Minibinder variants against a DUF6438 domain-containing protein

Target sequence: MCLLFPSGLANLSSEEAVRDIEITLERGMCFGTCPVYSVSLFGNGTITWMGEMYVEAAGNRTDSLDPALVIDLYDRLIEGGFLDLNDSYAYLNITDMPTATLTVRNGTNVKKVYHYHGDFTSPENLTYMENAVDLVANTSRWIGNSTFNEGTWGEPI

Starting binder, 88 residues: MSEEELSLEEMVRILRKYLGEIEEAKSEKELRKVIYAMFALFFEYLDELPEEFKKLLFKAMRPLATRGERIKNIRGMIEVLEEKLKEQ

A model of the two together, with the target as the first chain:
Amino acid sequence: MCLLFPSGLANLSSEEAVRDIEITLERGMCFGTCPVYSVSLFGNGTITWMGEMYVEAAGNRTDSLDPALVIDLYDRLIEGGFLDLNDSYAYLNITDMPTATLTVRNGTNVKKVYHYHGDFTSPENLTYMENAVDLVANTSRWIGNSTFNEGTWGEPI
Amino acid sequence: MSEEELSLEEMVRILRKYLGEIEEAKSEKELRKVIYAMFALFFEYLDELPEEFKKLLFKAMRPLATRGERIKNIRGMIEVLEEKLKEQ
């Protein structure tokens, strides 16, 4: 009996051919003690964190989670219209609000959305997407609990 | 299958299930999985949900929300939907 196998040695296991996805959330300054940091989720389940200001975990941290959670988040961001958003929401309806930048990369395709939270024209679902990254990455452990509920950062307008 | 819309009654049932899971969660990891599942379900319906419901959902999802705050806001979400059901 002859068994059919894929030709050649080119095919790697699905574990080794992990989807080339990177989701990065950067949160910037406001007038007040808004957390300033960057967090990235990779398709292989790696988490990287860089805390800058008003966070308990200053500097770099790494962790891992189930890769399936990163892939699911990616799929939901795409289905939620992330790729159709404007590249920037920076109208100054209110001053002194924080910024968030959400970047989603799949291979060589990159979409980056700059979001000033004082821009009332920004879509409500963008704030949901930003908060979902924090939830999946569990950034609260690195942000901490001291002064960081100032100005209700992460809430939609 | 998420091809069909969920009824308000089904949404209430699912939210009560999530509350039970949050109350039984043994770790922050388990808690966050339930909150994420909740986000993933309702994100598809955001444009169709009452504004008051969406405000409570956002509060329940806040990165720094305590377990108690999440439960309080999810109960509020149930109350909003139950009030809407009375109107039908």

The site on this DUF6438 domain-containing protein is mostly helical. Binder helix 2 lies across target Asp72, Arg76, Tyr128, Ala132 and Leu135. Helix 3 also meets target Tyr128, and the loop after it reaches Trp153 in a target loop. All structures and binding outcomes here are computed predictions, with no assay behind them. Each design mutates the baseline, the best binder so far, which at first is the starting sequence.

1. Should the binder carry Arg32Leu/Ile35Leu, its predicted affinity falls sharply. In baseline helix 2, Arg32 hydrogen-bonds to and rests against target Asn138, while Ile35 contacts target Leu135. The variant cannot be placed reliably on the target. Leucine's side chain cannot hydrogen-bond, which may matter at 32, but the reshaping at 35 could also contribute.

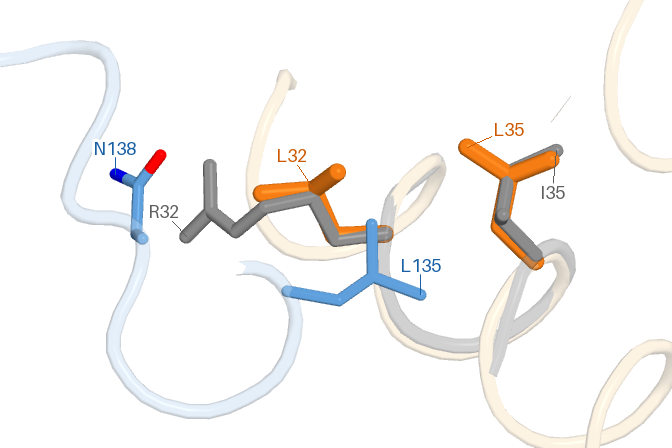
Arg32Leu/Ile35Leu overlaid on the baseline pose near target Leu135 and Asn138, with old side chains gray, new ones orange and target residues blue. Here and below, any dashes link polar atoms that lie close in one sampled model; the text counts only contacts that most of the models share.

2. Adding Leu31Ile/Leu46Val should make binding much tighter. Position 31 in helix 2 has no persistent target contact before or after. In the following loop, Val46 keeps target Tyr128 but gives up Asn125, while binder Arg32 and Tyr36 gain target Leu135. Helix 2 may settle differently, though the contacts do not clearly explain so large a gain. Both mutations enter the baseline.

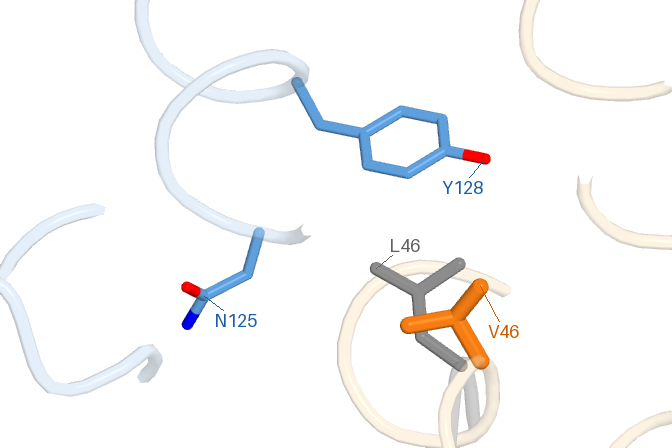
Leu46Val beside target Asn125 and Tyr128.

3. The Phe39Met mutant should bind far less avidly than the baseline. Phe39, in helix 2, spans target Tyr128 and Ala132, whereas methionine reaches only Ala132. Farther off, binder Phe58 loses target Trp153, and binder Arg62 loses its salt bridge to target Glu150. A flexible, unbranched chain may support this patch poorly.

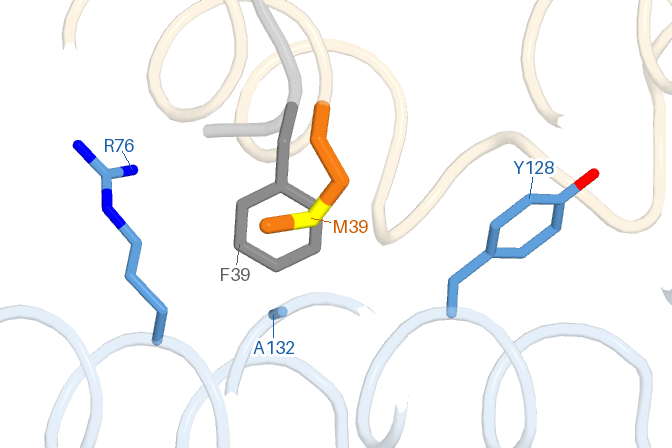
Phe39Met among target Arg76, Tyr128 and Ala132.

4. Here is what Ala40Trp/Arg62His does: it raises predicted affinity. Ala40 in helix 2 contacts target Arg76 and makes a backbone hydrogen bond with it; tryptophan drops that bond but covers both Arg76 and Leu77. In the binder loop, His62 trades the Glu150 salt bridge for contact with target Trp153. Either ring could help by burying more surface, and their effects cannot be separated here. Both are carried forward.

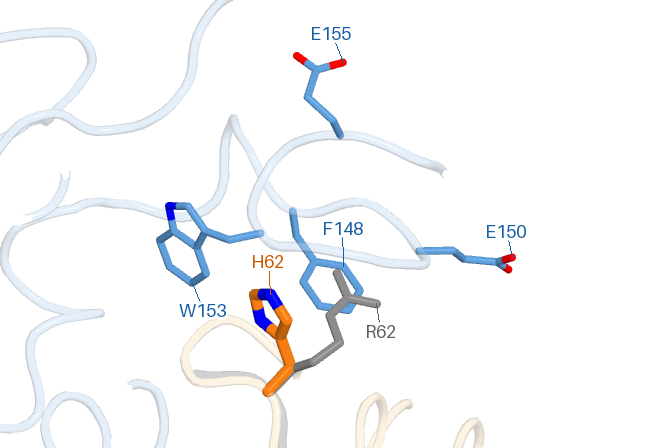
Arg62His near target Phe148, Glu150, Trp153 and Glu155.

5. The computed effect of Phe39Leu on binding is positive. In this baseline, Phe39 contacts only target Tyr128, while leucine meets Tyr128, Asn131 and Ala132. Neighboring binder Trp40 also gains target Ala132. A compact, branched hydrophobe plausibly fits this helix face better than a rigid ring or a linear methionine. Leu39 joins the baseline.

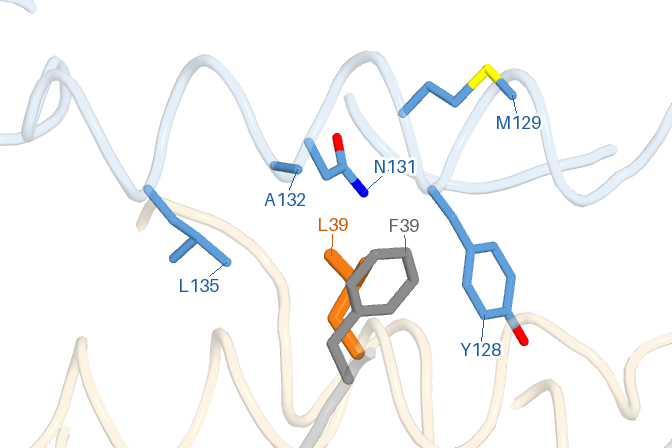
Phe39Leu facing target Tyr128, Asn131 and Ala132.

6. Predicted affinity for the Leu39Lys/Trp40Ala variant goes down steeply. The binder adopts another pose, with Lys39 against target Trp153 and hydrogen-bonded to the Thr152 backbone, while Ala40 makes no lasting contact. Adding charge and removing a large ring probably dismantles the nonpolar face that covers target Leu77, Tyr128 and Ala132.

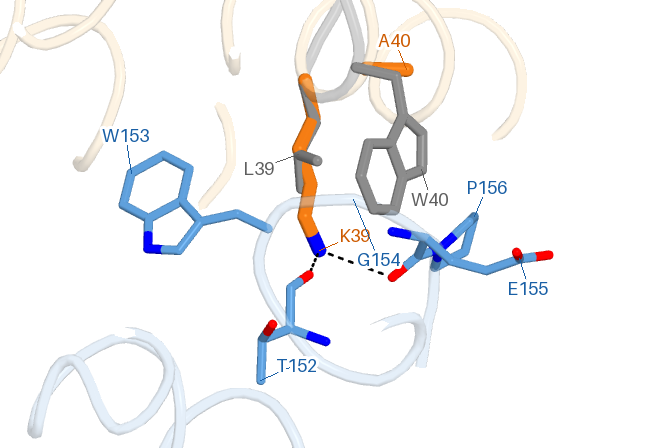
Leu39Lys/Trp40Ala near target Thr152 and Trp153, with the baseline overlaid on the variant's pose.

7. Should the binder carry Trp40Asp, its affinity is expected to fall greatly. Trp40 lies against target Arg76, Leu77 and Ala132, and with aspartate no dependable pose emerges. Although a carboxylate could in principle pair with Arg76, this spot appears to prefer broad nonpolar contact.

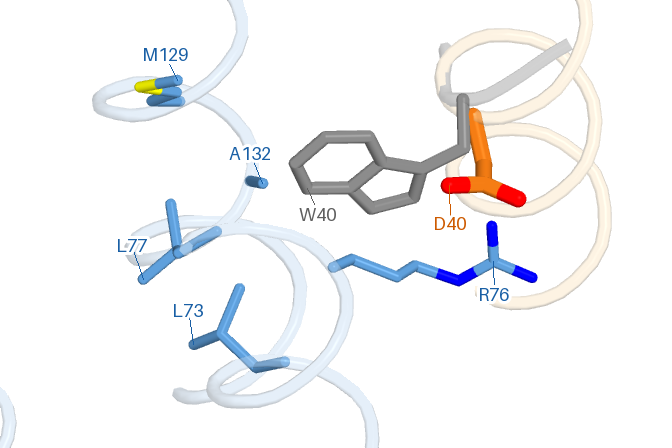
Trp40Asp overlaid on the baseline pose near target Arg76, Leu77 and Ala132.

8. Adding Tyr36Arg should make binding much weaker. Tyr36 in helix 2 hydrogen-bonds to target Asp72 and the Leu73 backbone, and leans on Arg76 and Val136. The variant's placement is uncertain. Arginine lacks the aromatic ring and may be repelled by target Arg76, despite the acid nearby.

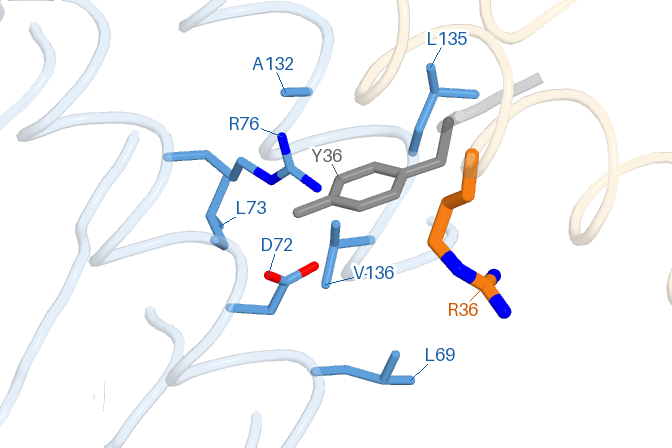
Tyr36Arg among target Asp72, Leu73, Arg76 and Val136.

9. The Phe42Tyr/His62Asn mutant is predicted to bind far less avidly than the baseline. Phe42 in helix 2 grazes target Tyr128, and tyrosine holds no regular contact. His62 both rests on target Trp153 and hydrogen-bonds to its backbone, whereas asparagine only brushes it. Binder Leu39 and Trp40 also lose target Asn131 and Leu77, respectively. Either mutation could be responsible.

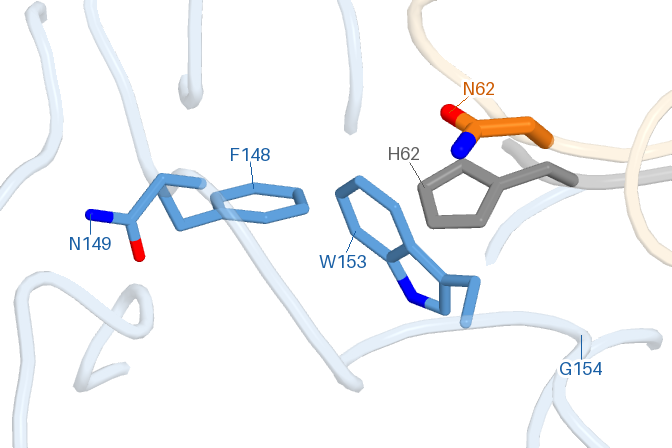
His62Asn near target Phe148, Asn149, Trp153 and Gly154.

10. Here is what Phe43Ser/Lys59Asn does: it lowers modelled affinity. Phe43 in helix 2 covers target Gly80, Asn125, Tyr128 and Met129, of which the small, polar serine retains only Tyr128. Position 59 in helix 3 skims target Glu155 with either side chain. Loss of the ring is the likelier cause, though this pair does not isolate it.

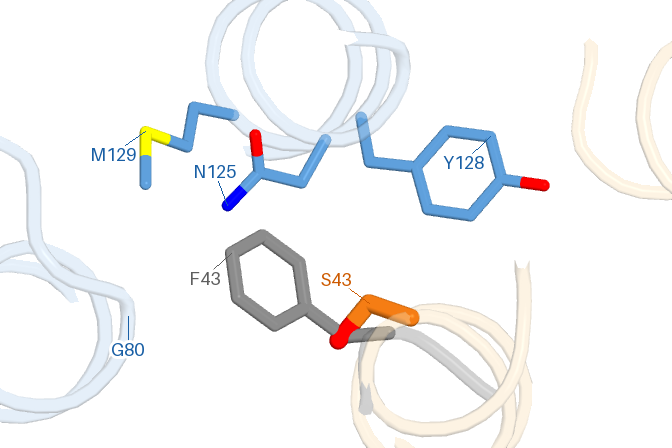
Phe43Ser facing target Gly80, Asn125, Tyr128 and Met129.

11. The predicted effect of Arg70Met on binding is negative. Arg70 in helix 4 has only glancing contact with target Leu135, and methionine has none that persists. That alone explains little. However, binder His62 loses its hold on target Trp153 and binder Phe58 loses target Pro156, suggesting that Arg70 supports this edge indirectly.

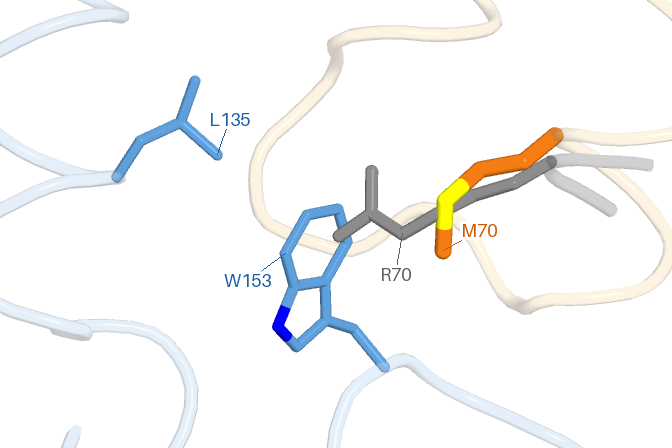
Arg70Met near target Leu135 and Trp153.

12. Predicted affinity for the Tyr36Asn/Phe42Met variant drops a long way. No trustworthy pose is available to show new contacts. Asparagine is probably too short to bridge target Asp72 and Val136 as Tyr36 does, although replacing binder Phe42, at the fringe of target Tyr128, may add to the loss.

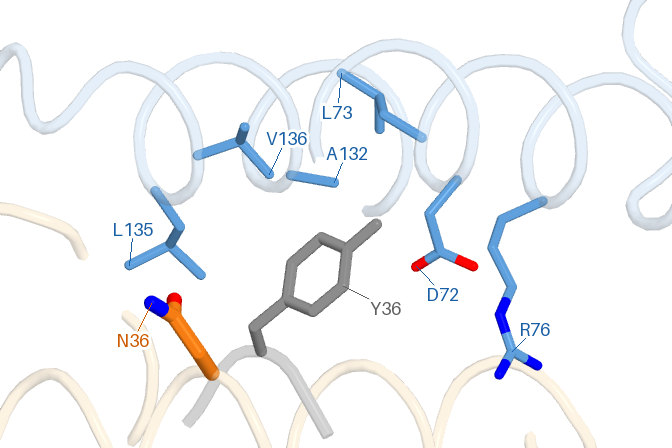
Tyr36Asn among target Asp72, Leu73, Arg76 and Val136.

13. Should the binder carry Arg32Ser/Leu39Tyr, its computed affinity falls heavily. Ser32 loses the hydrogen bond to target Asn138 and scarcely reaches it. Tyr39 keeps target Tyr128 but not Asn131 or Ala132, while binder Trp40 loses target Ala132 and binder Phe43 loses target Tyr128 and Met129. The bulky ring may displace its neighbors, but its share of the damage is unresolved.

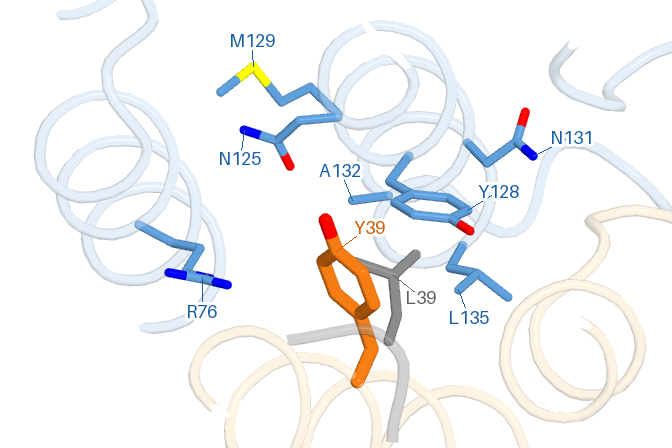
Leu39Tyr beside target Tyr128, Met129, Asn131 and Ala132.

14. Adding Phe43Leu is expected to weaken binding. Leucine retains target Asn125 and Tyr128 but no longer reaches Gly80 or Met129, and binder Val46 slips off target Asn125. Hydrophobicity alone seems insufficient here: the longer, flat ring may fill the space beside the target's glycine.

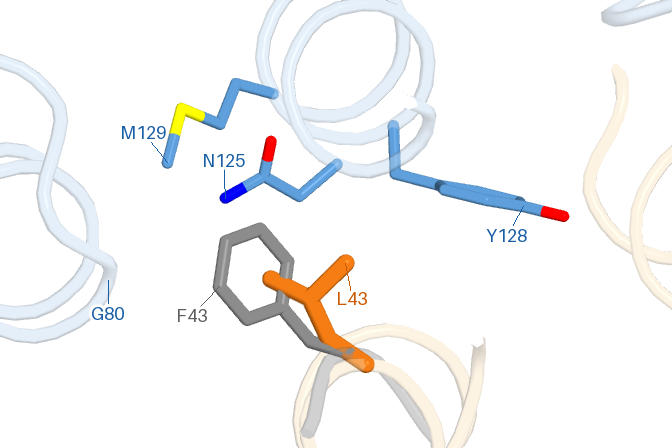
Phe43Leu facing target Gly80, Asn125, Tyr128 and Met129.

15. The Tyr36Lys/Leu39Lys mutant should bind much less avidly than the baseline. The pose shifts, leaving Lys36 without a stable partner in place of tyrosine's hydrogen bonds, and Lys39 against target Trp153. As in design 6, lysine at 39 leaves the patch around target Ala132, perhaps because burying a charge there is costly.

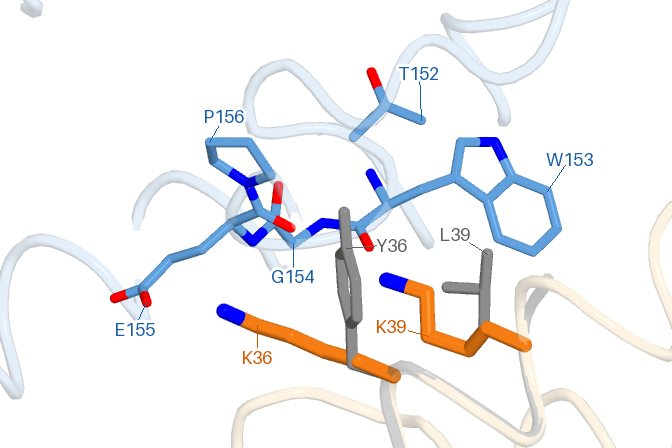
Tyr36Lys/Leu39Lys near target Trp153, with the baseline overlaid on the variant's pose.

16. Here is what Phe43Met/Val46Trp does: it reduces expected affinity. Like leucine, Met43 keeps target Asn125 and Tyr128 but misses Gly80 and Met129. Trp46 stays on target Tyr128 and exchanges Asn125 for contact and a hydrogen bond with Glu124. That new bond apparently fails to offset the lost packing, which includes binder Tyr36 on target Arg76.

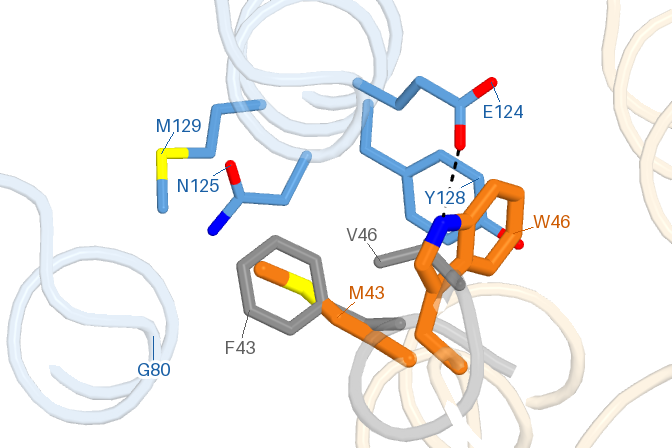
Phe43Met/Val46Trp near target Gly80, Glu124, Asn125, Tyr128 and Met129.

17. The modelled effect of Pro63Thr on binding is roughly neutral. In the binder loop, Pro63 sits against target Asp134 and Trp153. Threonine keeps Asp134, loses Trp153, and hydrogen-bonds to target Thr139 and the Ser140 backbone, while binder His62 loses its bond to the Trp153 backbone. Gains and losses may cancel, and the baseline keeps proline.

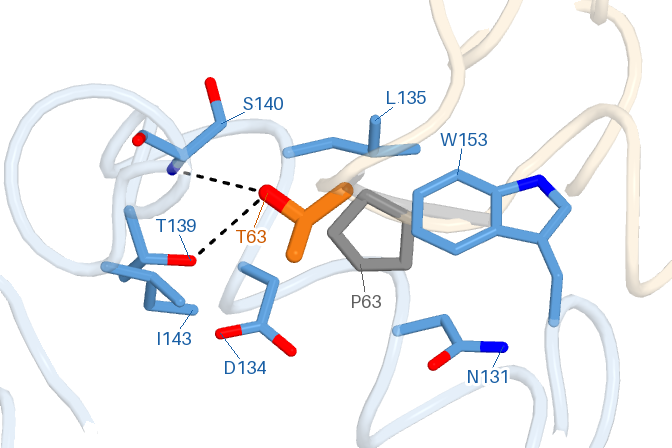
Pro63Thr among target Asp134, Thr139, Ser140 and Trp153.

The best overall is design 5, which carries Leu31Ile/Phe39Leu/Ala40Trp/Leu46Val/Arg62His and is predicted to bind far better than the starting binder.

Final sequence: MSEEELSLEEMVRILRKYLGEIEEAKSEKEIRKVIYAMLWLFFEYVDELPEEFKKLLFKAMHPLATRGERIKNIRGMIEVLEEKLKEQ

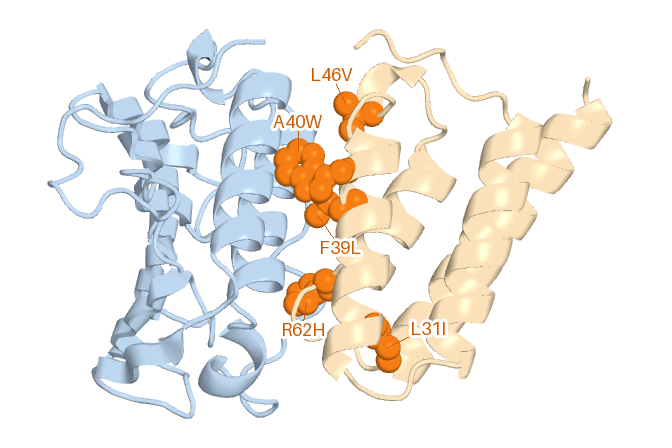
The final complex, with the target pale blue, the binder pale orange and side chains that differ from the start as orange spheres.

The predictions favor a binder whose helix 2 presents a closely fitted, largely nonpolar face. At 36 they favor tyrosine, which combines ring packing with hydrogen bonds to target Asp72 and Leu73. Position 39 does best with compact, branched leucine against target Tyr128, Asn131 and Ala132. Large aromatics suit 40 and 43: tryptophan over target Arg76 and Leu77, and phenylalanine reaching target Gly80 and Met129.

Around this core, the favored binder has Arg32 on target Asn138, Ile35 on target Leu135, a small hydrophobe at 46 and histidine at 62 against target Trp153, although the evidence for each comes from paired mutations. Binder Arg70 is worth keeping despite its marginal contact, and position 63 accepts proline or threonine. The predictions disfavor the charged side chains tried at 36, 39 and 40, methionine at 39, and smaller or more flexible replacements for Phe43. New hydrogen bonds at the rim bring no predicted gain in the designs that give up existing contacts along the way.